Interviewer: The target is methyltransferase type 12 from Cyanophyceae, possibly one domain of it.
Target sequence: MLEANGLASWFKEEQQKTENWYLASSNPYQQSGWGSTPARWRCVREVILTAVNKNGSFLDVGCANGLLLESLIQWASEQKIQLIPYGIDISSRLIELACQRLPDFTNNFAIANALYWRSTTQYDFIHTLLEYVPSQLHSDYIQQLFNTVKQGGRLIISSYSNRSRQQQTFDVVQYLKQLGYPVAGNASTQEEDGWILTRVAWIEKR
Starting nanobody, numbered like the target straight along the chain shown: QVQLQESGGGLVQAGGSLRLSCAASGSVTSDDIMGWYRQAPGKQREFVAISFLGIRSYAGSVKGRFTISRDNAKNTVYLQMNSLEPEDTAVYYCNVVTERGSYWGQGTQVTVSA

The two are predicted to dock like this:
């Protein structure tokens, strides 16, 4: 387990990398951590909605500039599902962009470190990536977020690849099973040659 | 405008196969997203598969059993459904996403008996 000083340094380094990437581009798809066209963005991210089975609140932990939240609300509405967005991110600059993107929901965004953030509100859907916290804390992180899911709701965990850097997705389904969670479902997007672009898995609170 | 016509549904025994087709008419190009969703009685519509250029997405419950394919000359998308299970029983809907919007077919019933 990281010492307290190592943990703070780890989050400072991650925040700086995210903000440096943000400053390099005004392209909103780049600022959300994915530099692509709107059509490709939809194709590789809409798979997250496979977990969304009802109207409800949707918290994105690590929401960046809010592009994913905005996209999910729009795509869900095309299926007559209404989502109310909530978001947290460690970067105040990205939260400002998220609030500009979703101005009707500015009170639903907060600047916070995902590991230490606690909510008195529960959510129908919570989405995150495990890479937002150090790997030795992943089990505790999952448990903390799952406790914040409403009865009948879902914790949704995604993993994205980076093909140009030879970084394949993390097998979230296998990991959740190893931790003893009953995986309620999963979905994935892949290229023609079998390279996986996105994996999504979710656990359901009963 | 885009109009979608699904076909190929029906009744099949568990372990069987069906192939669904969806012909798109109107302003549809090879750069548009085409896919399949399904809705079982009393449940919300759920994602099955999407095709975009060389990219394919599948719900985990169907991956390895279902294959999406596309004939751009006919503006037609197919869903080959193998090893069907009773849990696959649903109305299957074709979906096309263009720059102008998202379009849905009327659906085709697939019923898988034990």
């Amino acid at each position: 387990m990281l010492e307290a000083n190592g943990l703070a340094s780890w989050f400072k380094e991650e925040q700086q990398k995210t903000e440096n990437w943000y400053l390099a581009s005004s392209n909103p798809y780049q600022q959300s951590g994915w530099g692509s066209t709107p059509a490709r963005w939809r194709c590789v991210r809409e798979v997250i909605l496979t977990a969304v089975n009802k109207n409800g609140s949707f918290l994105d932990v690590g929401c960046a500039n809010g592009l994913l939240l905005e996209s999910l609300i729009q795509w869900a509405s095309e299926q007559k599902i209404q989502l109310i967005p909530y978001g947290i991110d460690i970067s105040s600059r990205l939260i400002e962009l998220a609030c500009q993107r979703l101005p009707d929901f500015t009170n639903n965004f907060a600047i916070a470190n995902a590991l230490y953030w606690r909510s008195t509100t529960q959510y129908d859907f919570i989405h995150t990536l495990l890479e937002y916290v150090p790997s030795q804390l992943h089990s505790d992180y999952i448990q903390q977020l799952f406790n914040t899911v409403k009865q009948g709701g879902r914790l949704i965990i995604s993993s994205y690849s980076n093909r140009s850097r030879q970084q394949q997705t993390f097998d979230v389904v296998q990991y959740l099973k190893q931790l003893g969670y009953p995986v309620a479902g999963n979905a994935s997007t892949q290229e023609e040659d079998g390279w996986i672009l996105t994996r999504v898995a979710w656990i359901e609170k009963r | 405008q885009v109009q979608l016509q699904e076909s190929g549904g029906g009744l099949v025994q568990a372990g069987g196969s069906l192939r669904l087709s969806c012909a798109a008419s109107g302003s549809v190009t090879s750069d548009d997203i085409m896919g399949w969703y399904r809705q079982a009685p009393g449940k919300q519509r759920e994602f099955v598969a999407i095709s975009f250029l060389g990219i394919r997405s599948y719900a985990g419950s169907v991956k390895g059993r279902f294959t999406i394919s596309r004939d751009n000359a006919k503006n037609t998308v197919y869903l080959q459904m193998n090893s069907l299970e009773p849990e696959d029983t649903a109305v299957y809907y074709c979906n096309v996403v263009t720059e102008r919007g998202s379009y849905w077919g009327q659906g085709t019933q697939v019923t898988v008996s034990a």
The structures and binding effects discussed here are all model predictions, so experiments could turn out differently.

Interviewer: Identify the impact of S57P, Y58W and A59L together on the predicted binding strength.

Designer: All three sit in CDR2. The Ser57 side chain hydrogen-bonds to the target's Thr189 and to the backbone of its Cys43, and also packs against Thr189. Tyr58 pairs backbone to backbone with target Ser188, while Ala59 only grazes Thr50, Asn186 and Ala187. Predicted binding strength decreases, by a large margin, and the start remains the best design so far. The model finds no placement it trusts, so there are no new contacts to read. Proline cannot offer a backbone NH and stiffens the chain, which may disturb this strand-like stretch, but the three edits can't be separated.

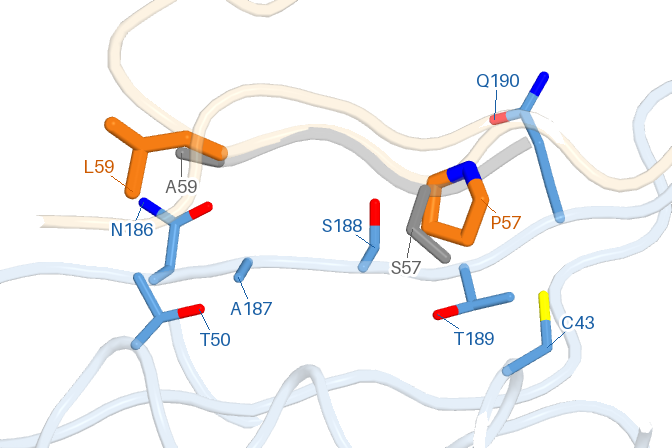
S57P and A59L, laid onto the earlier design's pose, with old side chains in gray, new ones in orange and target residues including Cys43, Thr50 and Thr189 in blue. In every panel, a dashed line is a polar contact in that particular model; the text follows the consensus of the predictions, so the two can differ.

Interviewer: I only have budget for variants predicted to improve binding. Does G54Y qualify?

Designer: Gly54, also in CDR2, has no side chain; its backbone hydrogen-bonds with the backbone of target Glu192. The variant doesn't qualify; predicted binding goes down sharply. The pose is no longer reliable. Tyrosine's bulk, where glycine had none, is a likely reason.

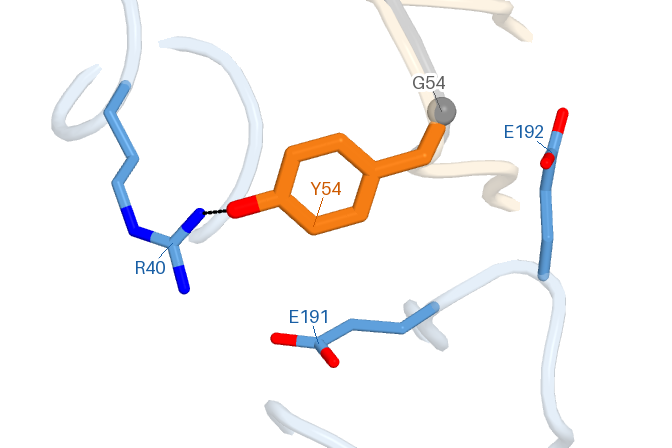
G54Y beside target residues Arg40, Glu191 and Glu192.

Interviewer: What does the set F52L, I55E and V97I do to the predicted strength of the complex?

Designer: In CDR2, Phe52 packs on the target's Ala39, Arg40 and Cys43, and Ile55 on its Arg40, Cys43 and Leu197. Val97, in CDR3, packs on target Arg42. The set weakens the complex greatly, by prediction, and the start stays in front. No dependable interface is modelled. I55E puts a charge where a greasy side chain met Leu197, which is one plausible cause, though the blame can't be divided among the three.

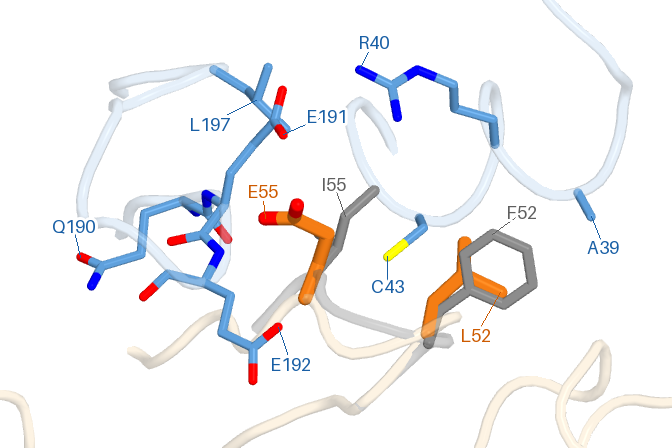
F52L and I55E, laid onto the earlier design's pose, near target residues Ala39, Arg40, Cys43 and Leu197.

Interviewer: How would V97N alone change the predicted interaction with the target?

Designer: Val97 is the CDR3 residue resting on target Arg42. The edit would weaken the interaction, plainly but not drastically, so it isn't kept. Asn97 still packs on Arg42 and even gains a hydrogen bond to it. The likely inference is that this bond doesn't repay swapping a nonpolar side chain for a polar one.

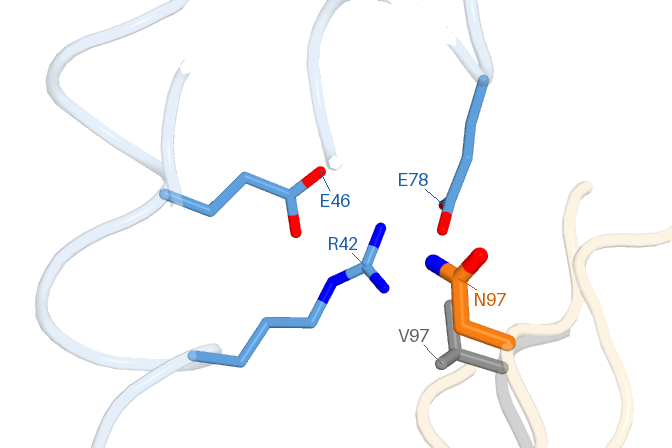
V97N with target residues Arg42, Glu46 and Glu78.

Interviewer: Identify the impact of S102N on the predicted binding strength.

Designer: Ser102 lies in CDR3 and makes only slight contact with target Glu78. Predicted binding strength decreases, and by a lot; the start is still the best design so far. The model loses confidence in how the partners sit. So light a contact doesn't explain so large a drop.

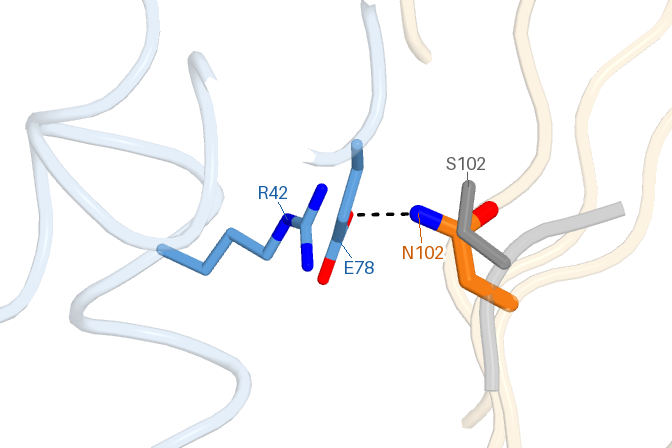
S102N near target residues Arg42 and Glu78.

Interviewer: Does S57Y qualify for a budget reserved for predicted improvements?

Designer: This is the CDR2 serine bonded to target Thr189 and to the Cys43 backbone. It doesn't qualify; predicted binding goes down steeply. No trustworthy pose emerges. With this edit on its own, size is a reasonable suspect: tyrosine is far larger than serine.

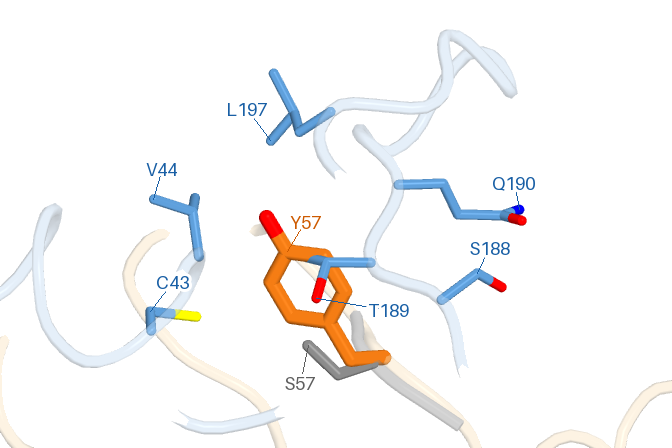
S57Y, laid onto the earlier design's pose, among target residues Cys43, Val44, Thr189 and Leu197.

Interviewer: What do G54N, S57Y and V97W together do to the predicted strength of the complex?

Designer: They replace the glycine paired with target Glu192, the serine bonded at Cys43 and Thr189, and the valine on Arg42. They weaken the complex severely, by prediction, and nothing is carried forward. Again the placement can't be relied on. S57Y already does this alone, so the variant says little about G54N or V97W.

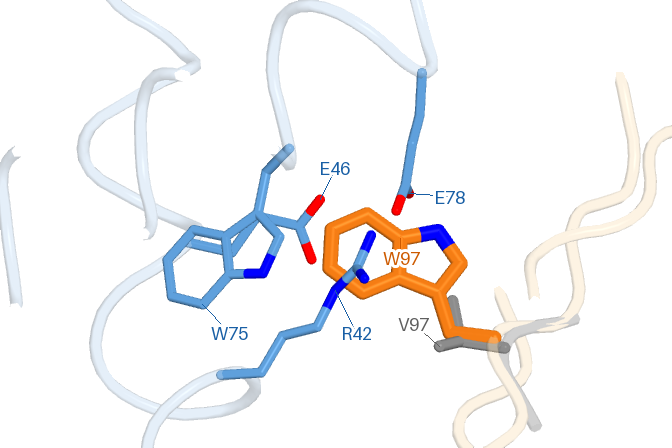
V97W, laid onto the earlier design's pose, near target residues Arg42, Glu46, Trp75 and Glu78.

Interviewer: How would G54L, Y58N and S102D change the predicted interaction?

Designer: Gly54 and Tyr58 make backbone hydrogen bonds with target Glu192 and Ser188, and Ser102 just brushes Glu78. The trio would weaken the interaction heavily, leaving the start in place. The modelled interface is too uncertain to interpret. Y58N gives up an aromatic ring and G54L adds bulk; either could contribute, but the variant isolates neither.

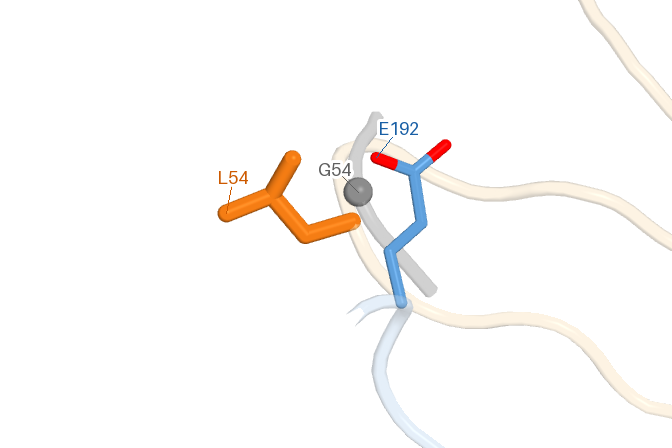
G54L beside target residue Glu192.

Interviewer: Identify the impact of S102D by itself on the predicted binding strength.

Designer: The old serine has that same light touch on target Glu78. Predicted binding strength decreases, again by a wide margin, and the edit is dropped. There is no credible pose. Aspartate would bring negative charge near an acidic residue, but neutral asparagine does as badly here, so charge alone isn't a sufficient explanation.

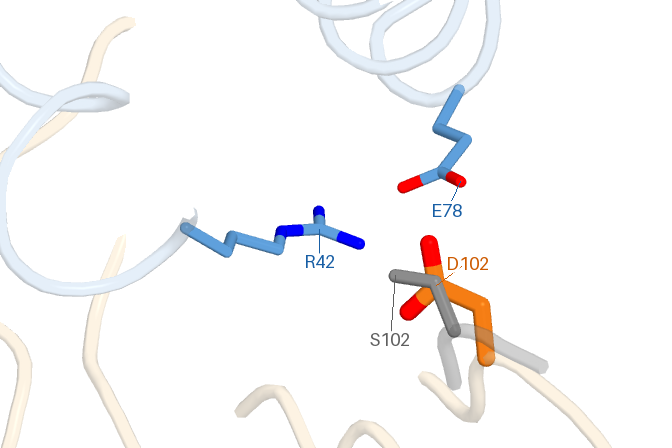
S102D near target residues Arg42 and Glu78.

Interviewer: Does the combination G54H, S57K and Y58S qualify as a predicted improvement?

Designer: These CDR2 positions supply the backbone bonds to target Glu192 and Ser188, and Ser57's side-chain bonds at Cys43 and Thr189. It doesn't qualify; predicted binding goes down a long way. The model can't settle the complex. Two small residues become larger and the aromatic at 58 disappears, each a possible cause and none of them isolated.

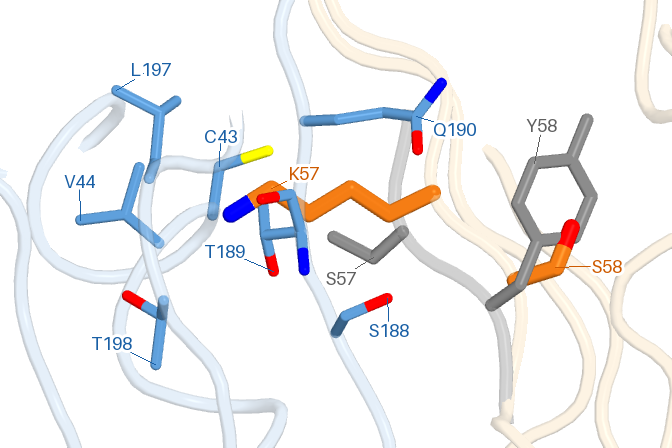
S57K and Y58S, laid onto the earlier design's pose, near target residues Cys43, Ser188, Thr189 and Gln190.

Interviewer: What does Y58F do to the predicted strength of the complex?

Designer: Tyr58's listed contact is through its backbone, to the backbone of target Ser188. The edit strengthens the complex, by prediction, so Y58F is carried forward in the best design so far. Phe58 keeps that backbone bond. Elsewhere Ile33 in CDR1 gains packing on target Cys43, while Ile55 loses its packing on Arg40. Phenylalanine keeps the ring and drops a hydroxyl that had no listed partner, which probably costs little.

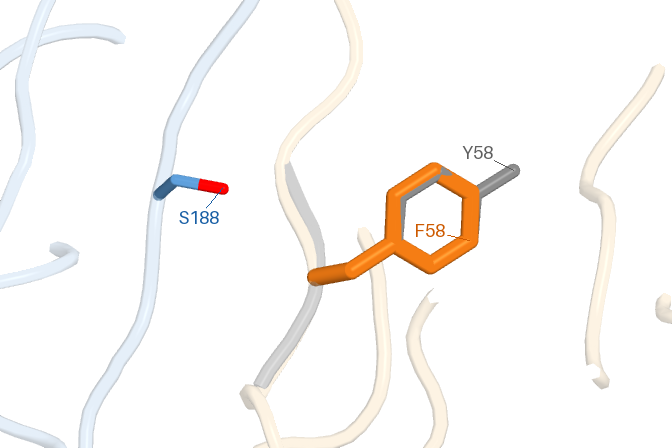
Y58F beside target residue Ser188.

Interviewer: How would R56T, added to that design, change the predicted interaction?

Designer: Arg56, in CDR2, makes a backbone-to-backbone hydrogen bond with target Gln190. The edit would weaken the interaction strongly, so Arg56 stays. No confident arrangement survives. Threonine could form the same backbone bond, so the loss may instead reflect the missing positive charge near the target's acidic Glu192.

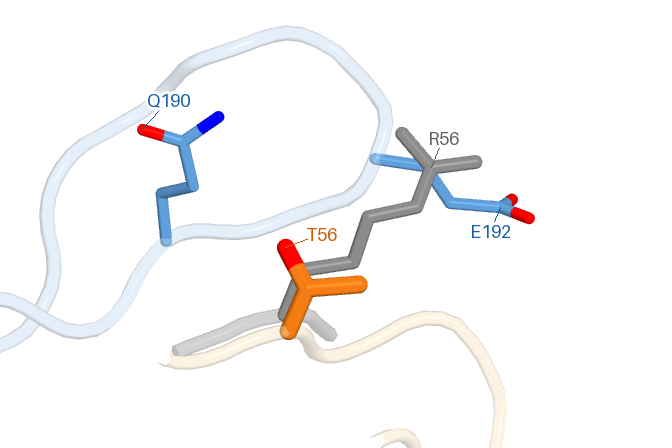
R56T near target residues Gln190 and Glu192.

Interviewer: Identify the impact of I50V, R56D and S57Q on the predicted binding strength.

Designer: Ile50, in CDR2, packs on target Cys43. Arg56 pairs with Gln190 through its backbone, and Ser57 now bonds to and packs on Thr189 only. Predicted binding strength decreases greatly, and the Y58F design remains the best so far. The pose is unreliable. R56D reverses a charge near Glu192, a likely problem, but the edits arrive together.

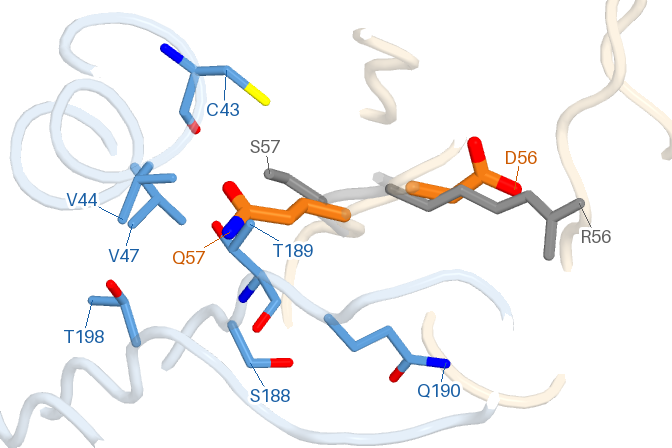
R56D and S57Q, laid onto the earlier design's pose, among target residues Cys43, Val47, Thr189 and Gln190.

Interviewer: Does A59V qualify for the improvements-only budget?

Designer: Ala59 only skims target residues Thr50, Asn186 and Ala187. It qualifies; predicted binding goes up, and A59V joins Y58F in the best design so far. Val59 now packs properly on Thr50. A modest gain in nonpolar surface is the likely reason.

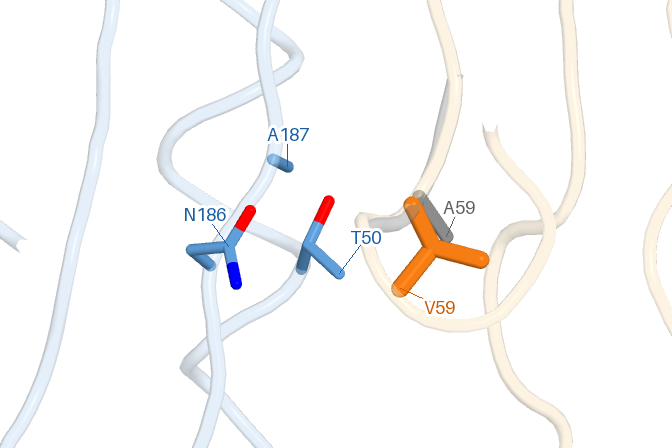
A59V with target residues Thr50, Asn186 and Ala187.

Interviewer: What does V97Q do to the predicted strength of the complex?

Designer: Val97 still rests on target Arg42 from CDR3. The edit weakens the complex, by prediction, clearly though not hugely, and isn't kept. Gln97 packs on Arg42 and hydrogen-bonds to it, while framework Lys63 loses its bond to Gln190. As with asparagine, a polar side chain gains a bond here yet seems a poorer fit than valine.

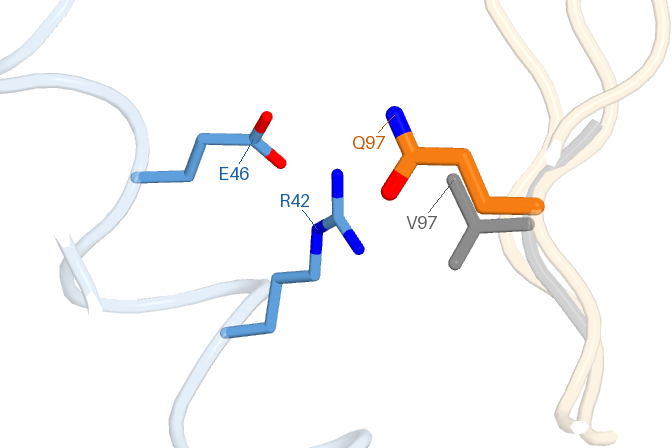
V97Q near target residues Arg42 and Glu46.

Interviewer: How would I50V, F52Y and S57A together change the predicted interaction?

Designer: Ile50 packs on target Cys43, Phe52 on Ala39, Arg40 and Cys43, and Ser57 both bonds to and packs on Thr189. The set would strengthen the interaction, so all three edits are carried forward. Tyr52 keeps all of Phe52's contacts, Ala57 keeps the packing but not the bond, and Val50 touches Cys43 only lightly. Phe47 gains packing on target Val47, and Ile55 regains Arg40. Keeping an aromatic at 52 and a small residue at 57 probably helps preserve the fit, but no single edit can take the credit.

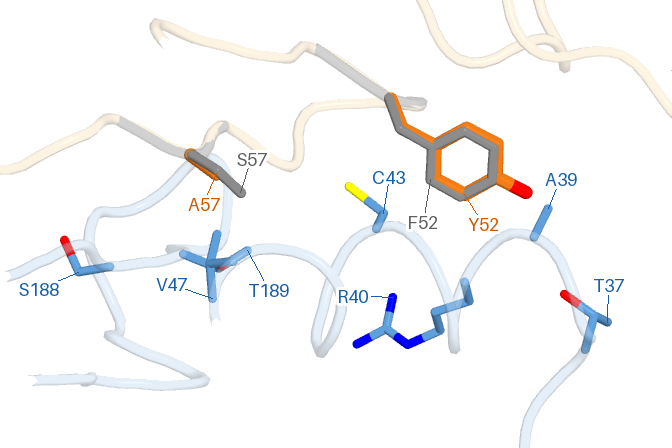
F52Y and S57A among target residues Ala39, Arg40, Cys43 and Thr189.

Interviewer: Identify the impact of R56Q, A57L and F58T on the predicted binding strength.

Designer: Arg56 and Phe58 hold backbone bonds with target Gln190 and Ser188, and Ala57 packs on Thr189. Predicted binding strength decreases drastically, so none of these edits is kept. The model offers no usable pose. The set removes a positive charge, enlarges a small residue and deletes an aromatic ring; any of these could matter.

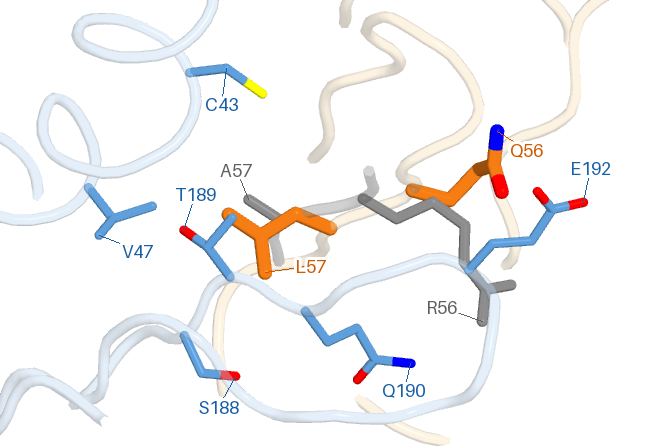
R56Q and A57L, laid onto the earlier design's pose, near target residues Cys43, Thr189, Gln190 and Glu192.

Interviewer: Does G54N on its own qualify as a predicted improvement?

Designer: Gly54 still pairs with the backbone of target Glu192. It doesn't qualify; predicted binding is flat, and the best design so far keeps its glycine. Asn54 retains the backbone bond and packs on Glu192, while Arg56 gains packing and a salt bridge with the same residue. The contacts don't explain why these additions bring no benefit.

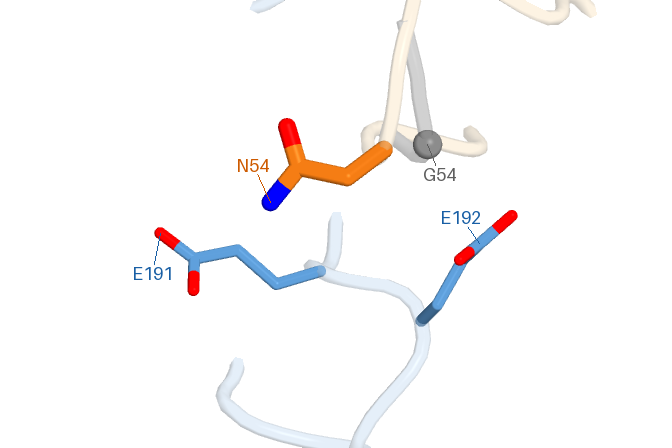
G54N beside target residues Glu191 and Glu192.

Interviewer: Which design is the overall best, and what does it carry?

Designer: It is the one with I50V, F52Y, S57A, Y58F and A59V, predicted to bind far better than the start.
Final sequence: QVQLQESGGGLVQAGGSLRLSCAASGSVTSDDIMGWYRQAPGKQREFVAVSYLGIRAFVGSVKGRFTISRDNAKNTVYLQMNSLEPEDTAVYYCNVVTERGSYWGQGTQVTVSA

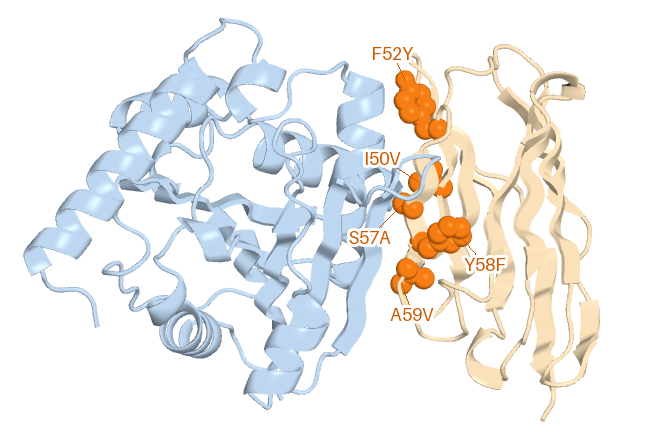
The whole final complex, target in pale blue and binder in pale orange, with the side chains that differ from the start as orange spheres.

Interviewer: So what does this target want from a binder?

Designer: The predictions favor a CDR2 that runs along the target's 186 to 192 stretch, with backbone bonds from positions 54, 56, 58 and 60. Within it, position 58 wants an aromatic, and phenylalanine beats tyrosine. Position 57 seems to want something small: tyrosine fails alone, and the other larger residues fail only in company. Position 59 gains from valine, while leucine was seen only in a failed set. Arg56 is best left alone, since threonine fails outright.

Interviewer: And around that stretch?

Designer: Position 52 appears to suit an aromatic over Ala39, Arg40 and Cys43, and position 55 a greasy residue near Leu197, though both lessons rest on combined edits. At 97, valine on Arg42 is preferred to asparagine or glutamine, even though each gains a hydrogen bond. Position 54 tolerates asparagine but not tyrosine. Ser102 should stay, for reasons the contacts don't reveal. Framework Phe47 and Lys63 also contribute contacts, but no edit tests them. The main things to avoid are bulk at 54 and 57, loss of the ring at 58, and trading nonpolar packing at 97 for one more polar bond.